The binder covers a patch of loops, adjoining helices and a bit of strand on UPF0235 protein SAMN05421742_103105 from Alphaproteobacteria. It is a nanobody, numbered here sequentially along its chain rather than by an antibody scheme. Every structure and binding effect below is computed, not measured.

Target sequence: MDDLPISPAGDGVRLRVKLAPRASRNALGAIAADADGRALLKCSVTAPPADGAANAALVRLLAKSLDLPKSAITITAGQSDRLKTLHLAGAPEELMRRLPPLLGKDRR

Starting binder and first parent sequence: QVQLQESGGGLVQAGGSLRLSCVASGRGASLNDVVWFRQAPGKERKFVAAISSRSTIYAESVKGRFTISRDNAKNTVHLQMNSLKPEDTAVYYCHSDDEDYDDGYWGKGTQVTVSS

The two are predicted to dock like this:
């Protein structure tokens, strides 16, 4: 069963992420499963985990990678946790068509 | 430093149209990714539409009725609002991303009032 880390939610979509701070580069990684088998997107940032730096770096990474403005991206849960939930604003059907091909696979 | 100013708001009857403008000014002014938000009284600010270098994004409630566009020569982004409804009544704010400042730049807002 191929579960996606992204789903429709309100006026946008919800994205589940596992964040690795202090990494060697800022990058989207693979789609993985948590302990309950639910999909999440692994993300790496070079920023340290303190004082919101890793969270800010994650938002910048997602904005660039998904071609979304930073202000359209909000961390809604897990602000002090490696497992995070974000909301990406926009029409849910359009985002669910556009975003999954950009996630996770590292097509190169 | 970049400064943003919205204009084009006003009072219009349901079914009418308005065209909002967001103008960037200041030394070295240019717009980056731009988002329109709106805030109705007593409500939280809500996403309306965005324009990036490659795409546009619309909230479901405005898709098909609103069009965001950019005029880089004038450092301006427009929001054409057609088929306006009373629920579109709000203060509309533009926001531009900035590569160096995570908070970006906000305009002061322009009031749109749609009467039934």
């Amino acid at each position: 069963m191929d579960d996606l880390p992204i789903s429709p939610a309100g006026d946008g979509v919800r994205l589940r992420v596992k964040l690795a701070p202090r990494a060697s580069r800022n990058a989207l990684g693979a789609i993985a499963a948590d302990a309950d088998g639910r999909a999440l997107l692994k993300c790496s940032v070079t920023a340290p985990p303190a004082d919101g730096a890793a969270n800010a770096a994650l938002v910048r990474l997602l904005a660039k990678s998904l071609d979304l403005p930073k202000s359209a991206i909000t961390i809604t849960a897990g602000q002090s946790d490696r497992l995070k939930t974000l909301h990406l604003a926009g029409a849910p059907e359009e985002l669910m068509r556009r975003l999954p091909p950009l996630l996770g696979k590292d097509r190169r | 430093q970049v400064q943003l100013q919205e204009s084009g708001g006003g009072l219009v009857q349901a079914g009418g149209s308005l065209r909002l403008s967001c103008v960037a000014s200041g030394r070295g002014a240019s717009l980056n990714d731009v988002v329109w938000f709106r805030q109705a009284p007593g409500k939280e600010r809500k996403f309306v539409a965005a324009i990036s270098s490659r795409s546009t994004i619309y909230a479901e409630s405005v898709k098909g009725r609103f069009t965001i566009s950019r005029d880089n020569a004038k450092n301006t982004v427009h929001l054409q609002m057609n088929s306006l409804k009373p629920e579109d009544t709000a203060v509309y704010y533009c926001h531009s991303d900035d590569e160096d400042y995570d908070d970006g730049y906000w305009g002061k807002g322009t009031q749109v009032t749609v009467s039934s």

## Serine at 97

What does D97S do in CDR3? The binder's Asp97 rests against target Pro69 and Lys70 and hydrogen-bonds to the Lys70 backbone. Predicted affinity decreases, so Asp97 stays. Serine only grazes target Lys70 and Ser71, and is probably too short to replace those contacts.

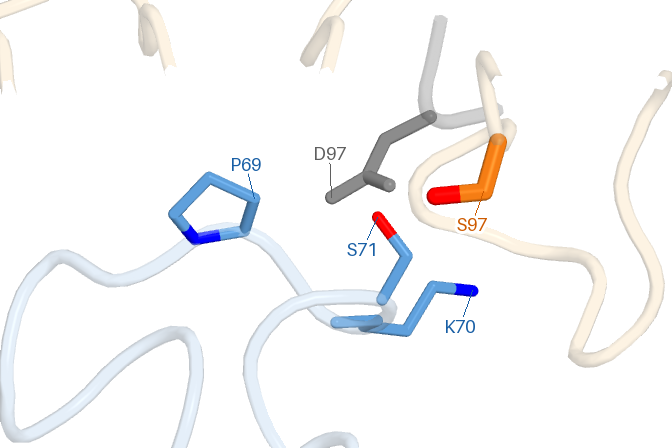
D97S beside target Pro69, Lys70 and Ser71, with the old side chain gray, the new one orange and the target's residues blue. These views use one predicted model apiece and draw its polar contacts as dashes; a bond that most other predictions lack is treated as absent in the text.

## Positions 51 and 101

How does I51L/Y101D fare? The binder's Ile51 has no lasting target contact, and its Tyr101 only brushes target Lys70. The calculation favors this design, which becomes the parent sequence. Neither new side chain adds a contact, but binder Ser52 gains a hydrogen bond to the target's Asp67 backbone and packs against Asp67 and Pro69. The benefit may be indirect, and cannot be assigned to either substitution.

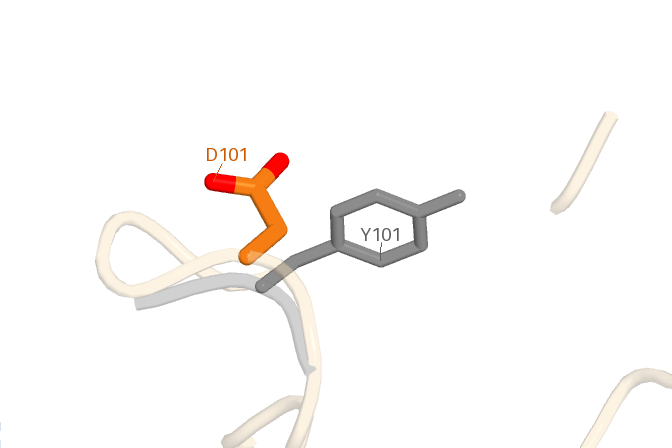
Y101D, with no target residue near enough to be drawn.

## Valine at 50

What follows from A50V in CDR2? The methyl group of binder Ala50 lies against target Pro69. Predicted affinity decreases sharply, and alanine is retained. The design has no reliable modelled placement on the target, which suggests that a branched side chain crowds the proline.

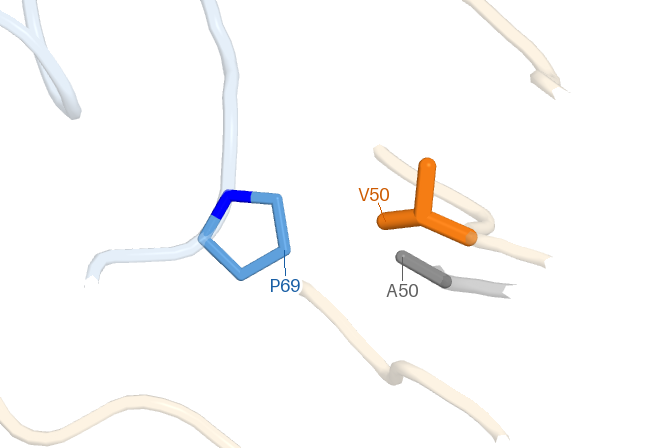
A50V next to target Pro69.

## Positions 55 and 56

What is the effect of S55Y/T56A? The binder's Ser55 hydrogen-bonds to target Asp67 and Arg98, while its Thr56 skims target Glu94 and Arg98. The pair is strongly disfavored by the calculation and is dropped. Tyrosine leans on Asp67 and Arg98 without either hydrogen bond, and alanine makes no lasting contact. The missing bonds are a plausible cause, though this design cannot separate the two substitutions.

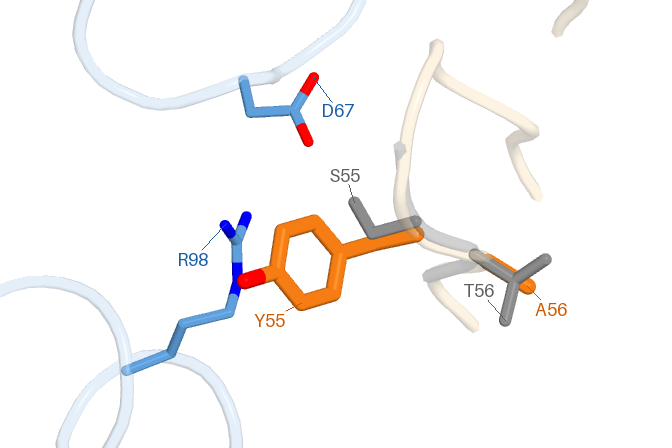
S55Y/T56A with target Asp67 and Arg98.

## Methionine at 97

How does the interface respond to D97M? In the parent sequence, Asp97 touches target Lys70 and hydrogen-bonds to its backbone. There is a large decrease in predicted affinity, so the parent sequence stands. No dependable binding arrangement emerges. Methionine is longer, uncharged and a poor hydrogen-bond acceptor, so it probably cannot stand in for the carboxylate.

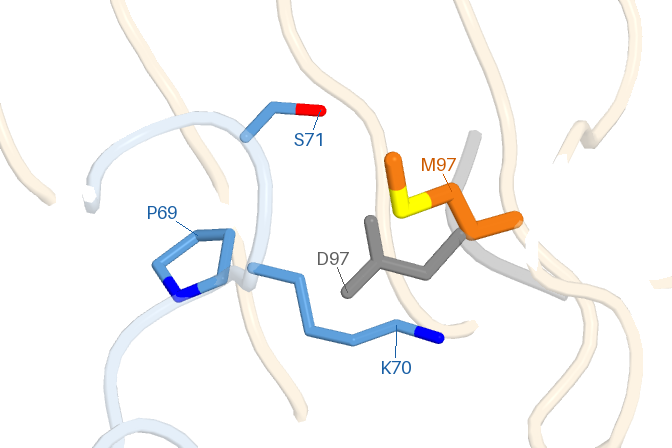
D97M near target Pro69, Lys70 and Ser71.

## Positions 33 and 98

What comes of D33N/D98S? Asp33 in the binder's CDR1 sits against target Pro69, and binder Asp98 hydrogen-bonds through its backbone to target Lys70. Predicted affinity increases, and both substitutions enter the parent sequence. Asn33 and Ser98 make the same contacts as before, so contacts do not explain the gain. Shedding negative charge may help, since a charged group pays a price when the interface shields it from water.

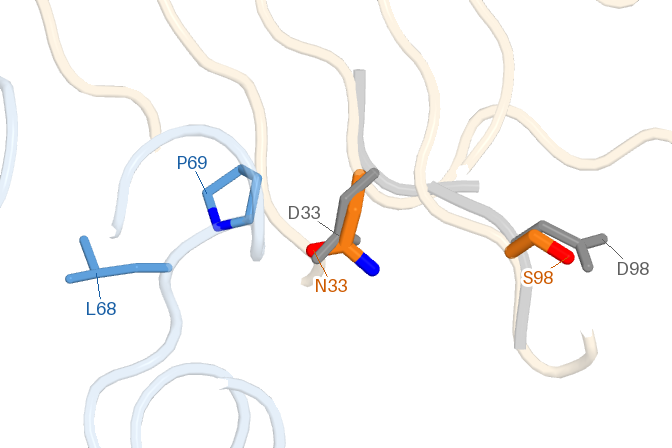
D33N/D98S, shown with target Leu68 and Pro69.

## Aspartate at 33

What happens with N33D while binder Ser98 stays in place? Asn33 currently lies against target Pro69. The calculation disfavors this reversal, and asparagine is kept. Aspartate still touches the proline and is nearly the same shape, so charge is the likely difference: a nonpolar ring offers a carboxylate no partner. This supports a contribution from Asn33 to the preceding gain, while leaving that of Ser98 unsettled.

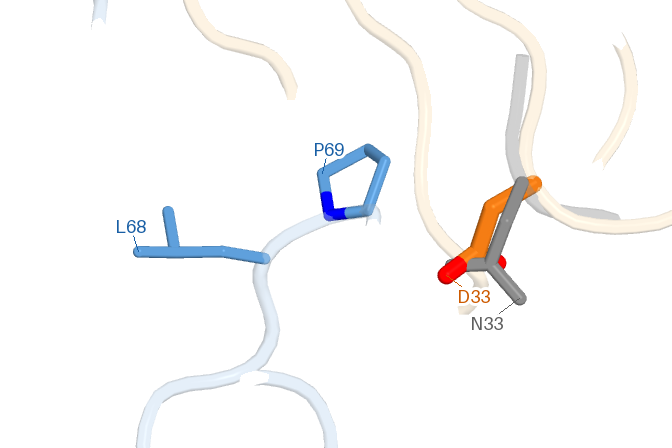
N33D beside target Leu68 and Pro69.

## Tyrosine at 55

What does S55Y do alone? Binder Ser55 links target Asp67 and Arg98 through hydrogen bonds. Predicted affinity decreases steeply, and serine remains. Tyrosine again replaces both bonds with packing. Binder Arg54 gains a backbone hydrogen bond to target Asp67, but binder Ser52 and Glu60 lose contact with target Pro69 and Ala91, respectively. The ring probably holds its hydroxyl too far out to do serine's job, and it suffices for a large penalty without T56A.

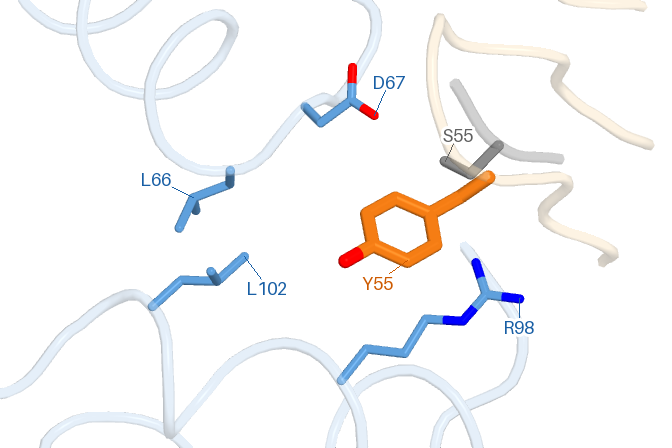
S55Y among target Leu66, Asp67, Arg98 and Leu102.

## Positions 57 and 101

Where does I57Y/D101N lead? The binder's Ile57 nestles against target Leu68 and Leu95, and its Asp101 just reaches target Lys70. This design is disfavored by the calculation, and neither substitution is kept. Tyrosine retains both leucine contacts, touches target Arg98 and hydrogen-bonds to the target's Asp67 backbone, while Asn101 stays marginal. Binder Arg54 gains a salt bridge to Asp67, and binder Glu60 leaves target Ala91. These mostly added contacts do not explain the result, and either substitution could be responsible.

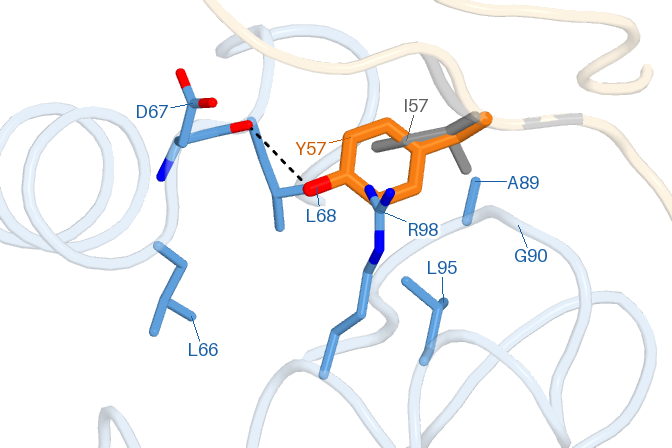
I57Y with target Leu66, Asp67, Leu68, Ala89, Gly90, Leu95 and Arg98.

## Glycines at 52 and 59

What changes with S52G/A59G? Binder Ser52 hydrogen-bonds to both the side chain and backbone of target Asp67 and packs against Asp67 and Pro69. Binder Ala59 lightly touches target Gly90 and Ala91. A large decrease in predicted affinity leaves the parent sequence unchanged. Gly52 holds no steady contact, Gly59 remains peripheral, and binder Asp97 slips off Pro69. Losing the serine hydroxyl is the likeliest cause, although two glycines may also loosen the backbone.

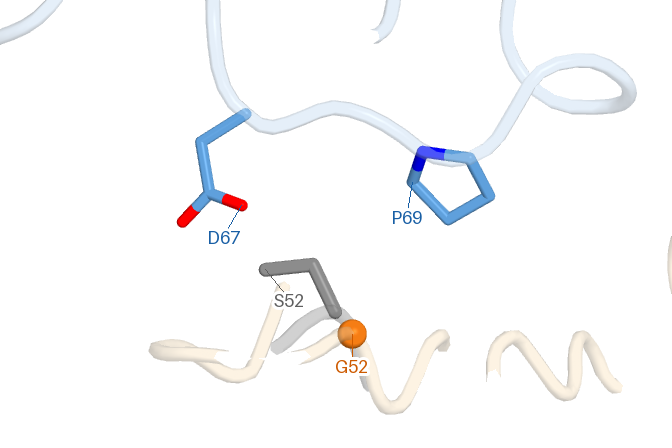
S52G near target Asp67 and Pro69.

## Asparagines at 97 and 102

How does D97N/D102N affect CDR3? Binder Asp97 contacts target Pro69 and Lys70, with a hydrogen bond to the Lys70 backbone, and binder Asp102 forms salt bridges with target Arg60 and Lys70. The calculation strongly disfavors the pair, so both aspartates stay. Asn97 keeps only its packing against Lys70, and Asn102 has just a hydrogen bond to Arg60. Because shape is nearly conserved, this basic patch appears to need negative charge, though each position's share is unknown.

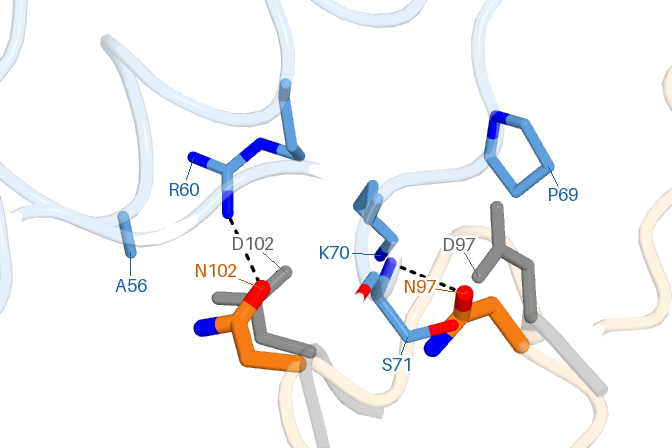
D97N/D102N with target Ala56, Arg60, Pro69, Lys70 and Ser71.

## Leucine at 50

What results from A50L? Binder Ala50 rests on the ring of target Pro69. Predicted affinity decreases markedly, and the substitution is discarded. As with valine, the binder finds no convincing position on the target. Both replacements are hydrophobic and larger than alanine, which points to a lack of room.

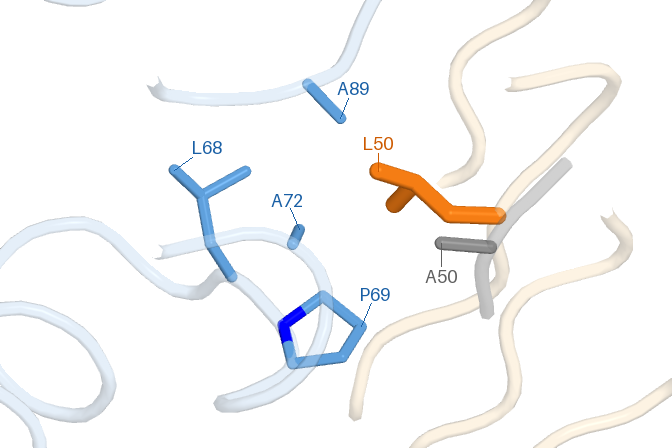
A50L among target Leu68, Pro69, Ala72 and Ala89.

## Glutamine at 58

What difference does Y58Q make? Binder Tyr58 meets target Ala91 through a hydrogen bond between their backbones. The design is favored by the calculation and becomes the parent sequence. Glutamine preserves that bond, which needs no particular side chain. Binder Val35 now touches target Ser71 and binder Ile57 touches target Gly90, while the salt bridge from binder Lys63 to target Glu94 disappears. A small shift in seating may account for the gain, but the contacts give no firm explanation.

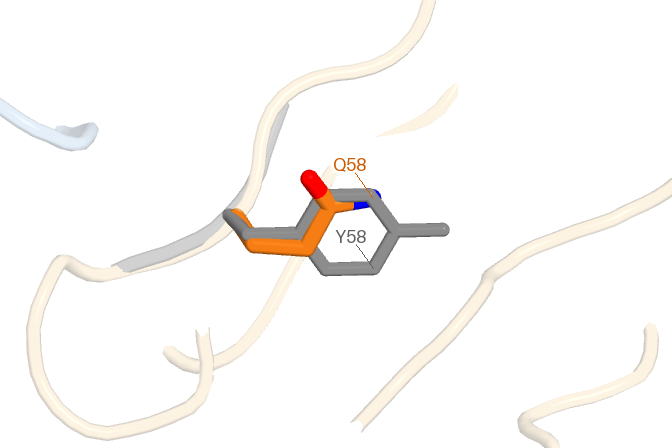
Y58Q, with no target residue within drawing range.

## Methionine at 52

How does S52M compare? Binder Ser52 hydrogen-bonds to the side chain and backbone of target Asp67 and lies against Asp67, Leu68 and Pro69. Predicted affinity decreases, so serine is retained. Methionine still touches Asp67 and Pro69 but forms neither bond. Binder Ser53 and Ser55 lose hydrogen bonds to target Asp67 and Arg98, respectively, and binder Val35 leaves target Ser71. Together with the glycine design, this suggests that a small hydroxyl side chain anchors the local network.

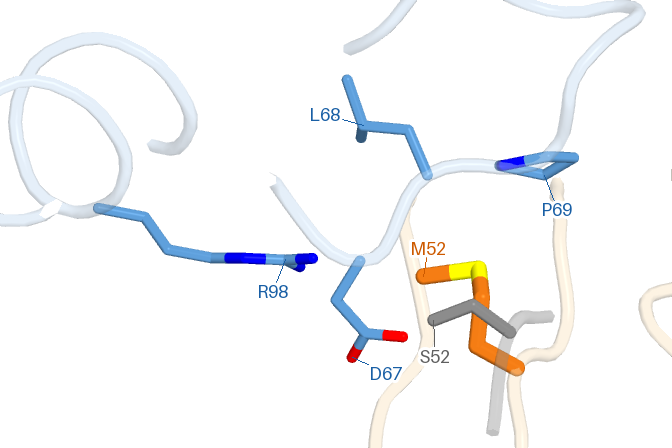
S52M beside target Asp67, Leu68, Pro69 and Arg98.

## Positions 97 and 102

What does D97N/D102S bring? Binder Asp97 packs against target Pro69 and Lys70 and bonds to the Lys70 backbone, while binder Asp102 pairs with target Arg60 and Lys70. This design is heavily disfavored by the calculation and is set aside. Asn97 merely rests against Lys70, and Ser102 scarcely reaches it. The lost salt bridges and backbone bond probably matter, but again the two substitutions cannot be judged separately.

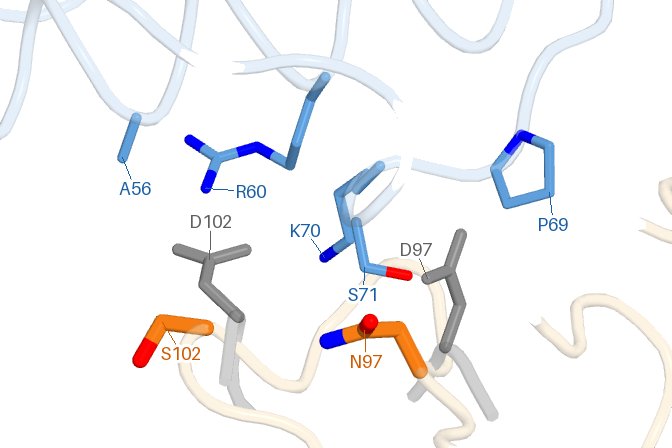
D97N/D102S with target Ala56, Arg60, Pro69, Lys70 and Ser71.

## Leucine at 33

What is the consequence of N33L? Binder Asn33 packs against target Pro69. The decrease in predicted affinity is large, and asparagine stays. No trustworthy arrangement of the complex is found, so the cause is uncertain. Since aspartate also trails asparagine, neutrality alone seems insufficient, and the site may prefer a compact, flat amide to leucine's bulkier branch.

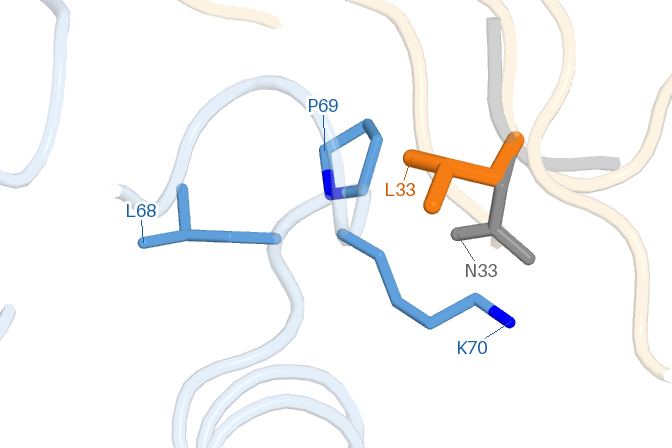
N33L overlaid on the parent structure, with target Leu68, Pro69 and Lys70.

## What this target wants

The best design carries D33N/I51L/Y58Q/D98S/Y101D. The calculation favors it strongly over the starting binder and models its interface with confidence.

Final binder sequence: QVQLQESGGGLVQAGGSLRLSCVASGRGASLNNVVWFRQAPGKERKFVAALSSRSTIQAESVKGRFTISRDNAKNTVHLQMNSLKPEDTAVYYCHSDSEDDDDGYWGKGTQVTVSS

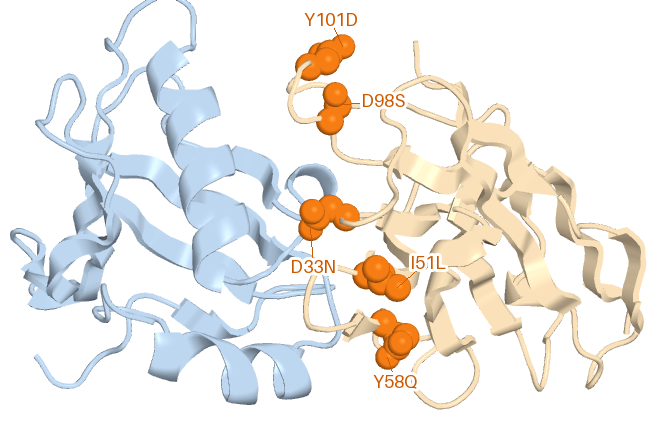
The final complex, with the target pale blue, the binder pale orange and side chains that differ from the start as orange spheres.

The predictions favor a binder that wraps the target stretch from Asp67 to Ser71. Against target Pro69, they prefer a small alanine at binder position 50 and a neutral amide at 33. At target Asp67 and Arg98, they prefer the short hydroxyls of binder Ser52 and Ser55. Toward target Lys70 and Arg60, they prefer the carboxylates of binder Asp97 and Asp102, although position 102 is only ever changed together with 97.

Binder positions 58 and 98 bond through their backbones and accept glutamine and serine. Binder Ile57 supplies packing near target Leu95, while binder Phe37, Phe47 and His95 make contacts that remain untested.

The calculation disfavors added bulk at binder position 50, aspartate or leucine at 33, loss of the hydroxyl at 52, tyrosine at 55, and neutral replacements for the CDR3 aspartates at 97 and 102.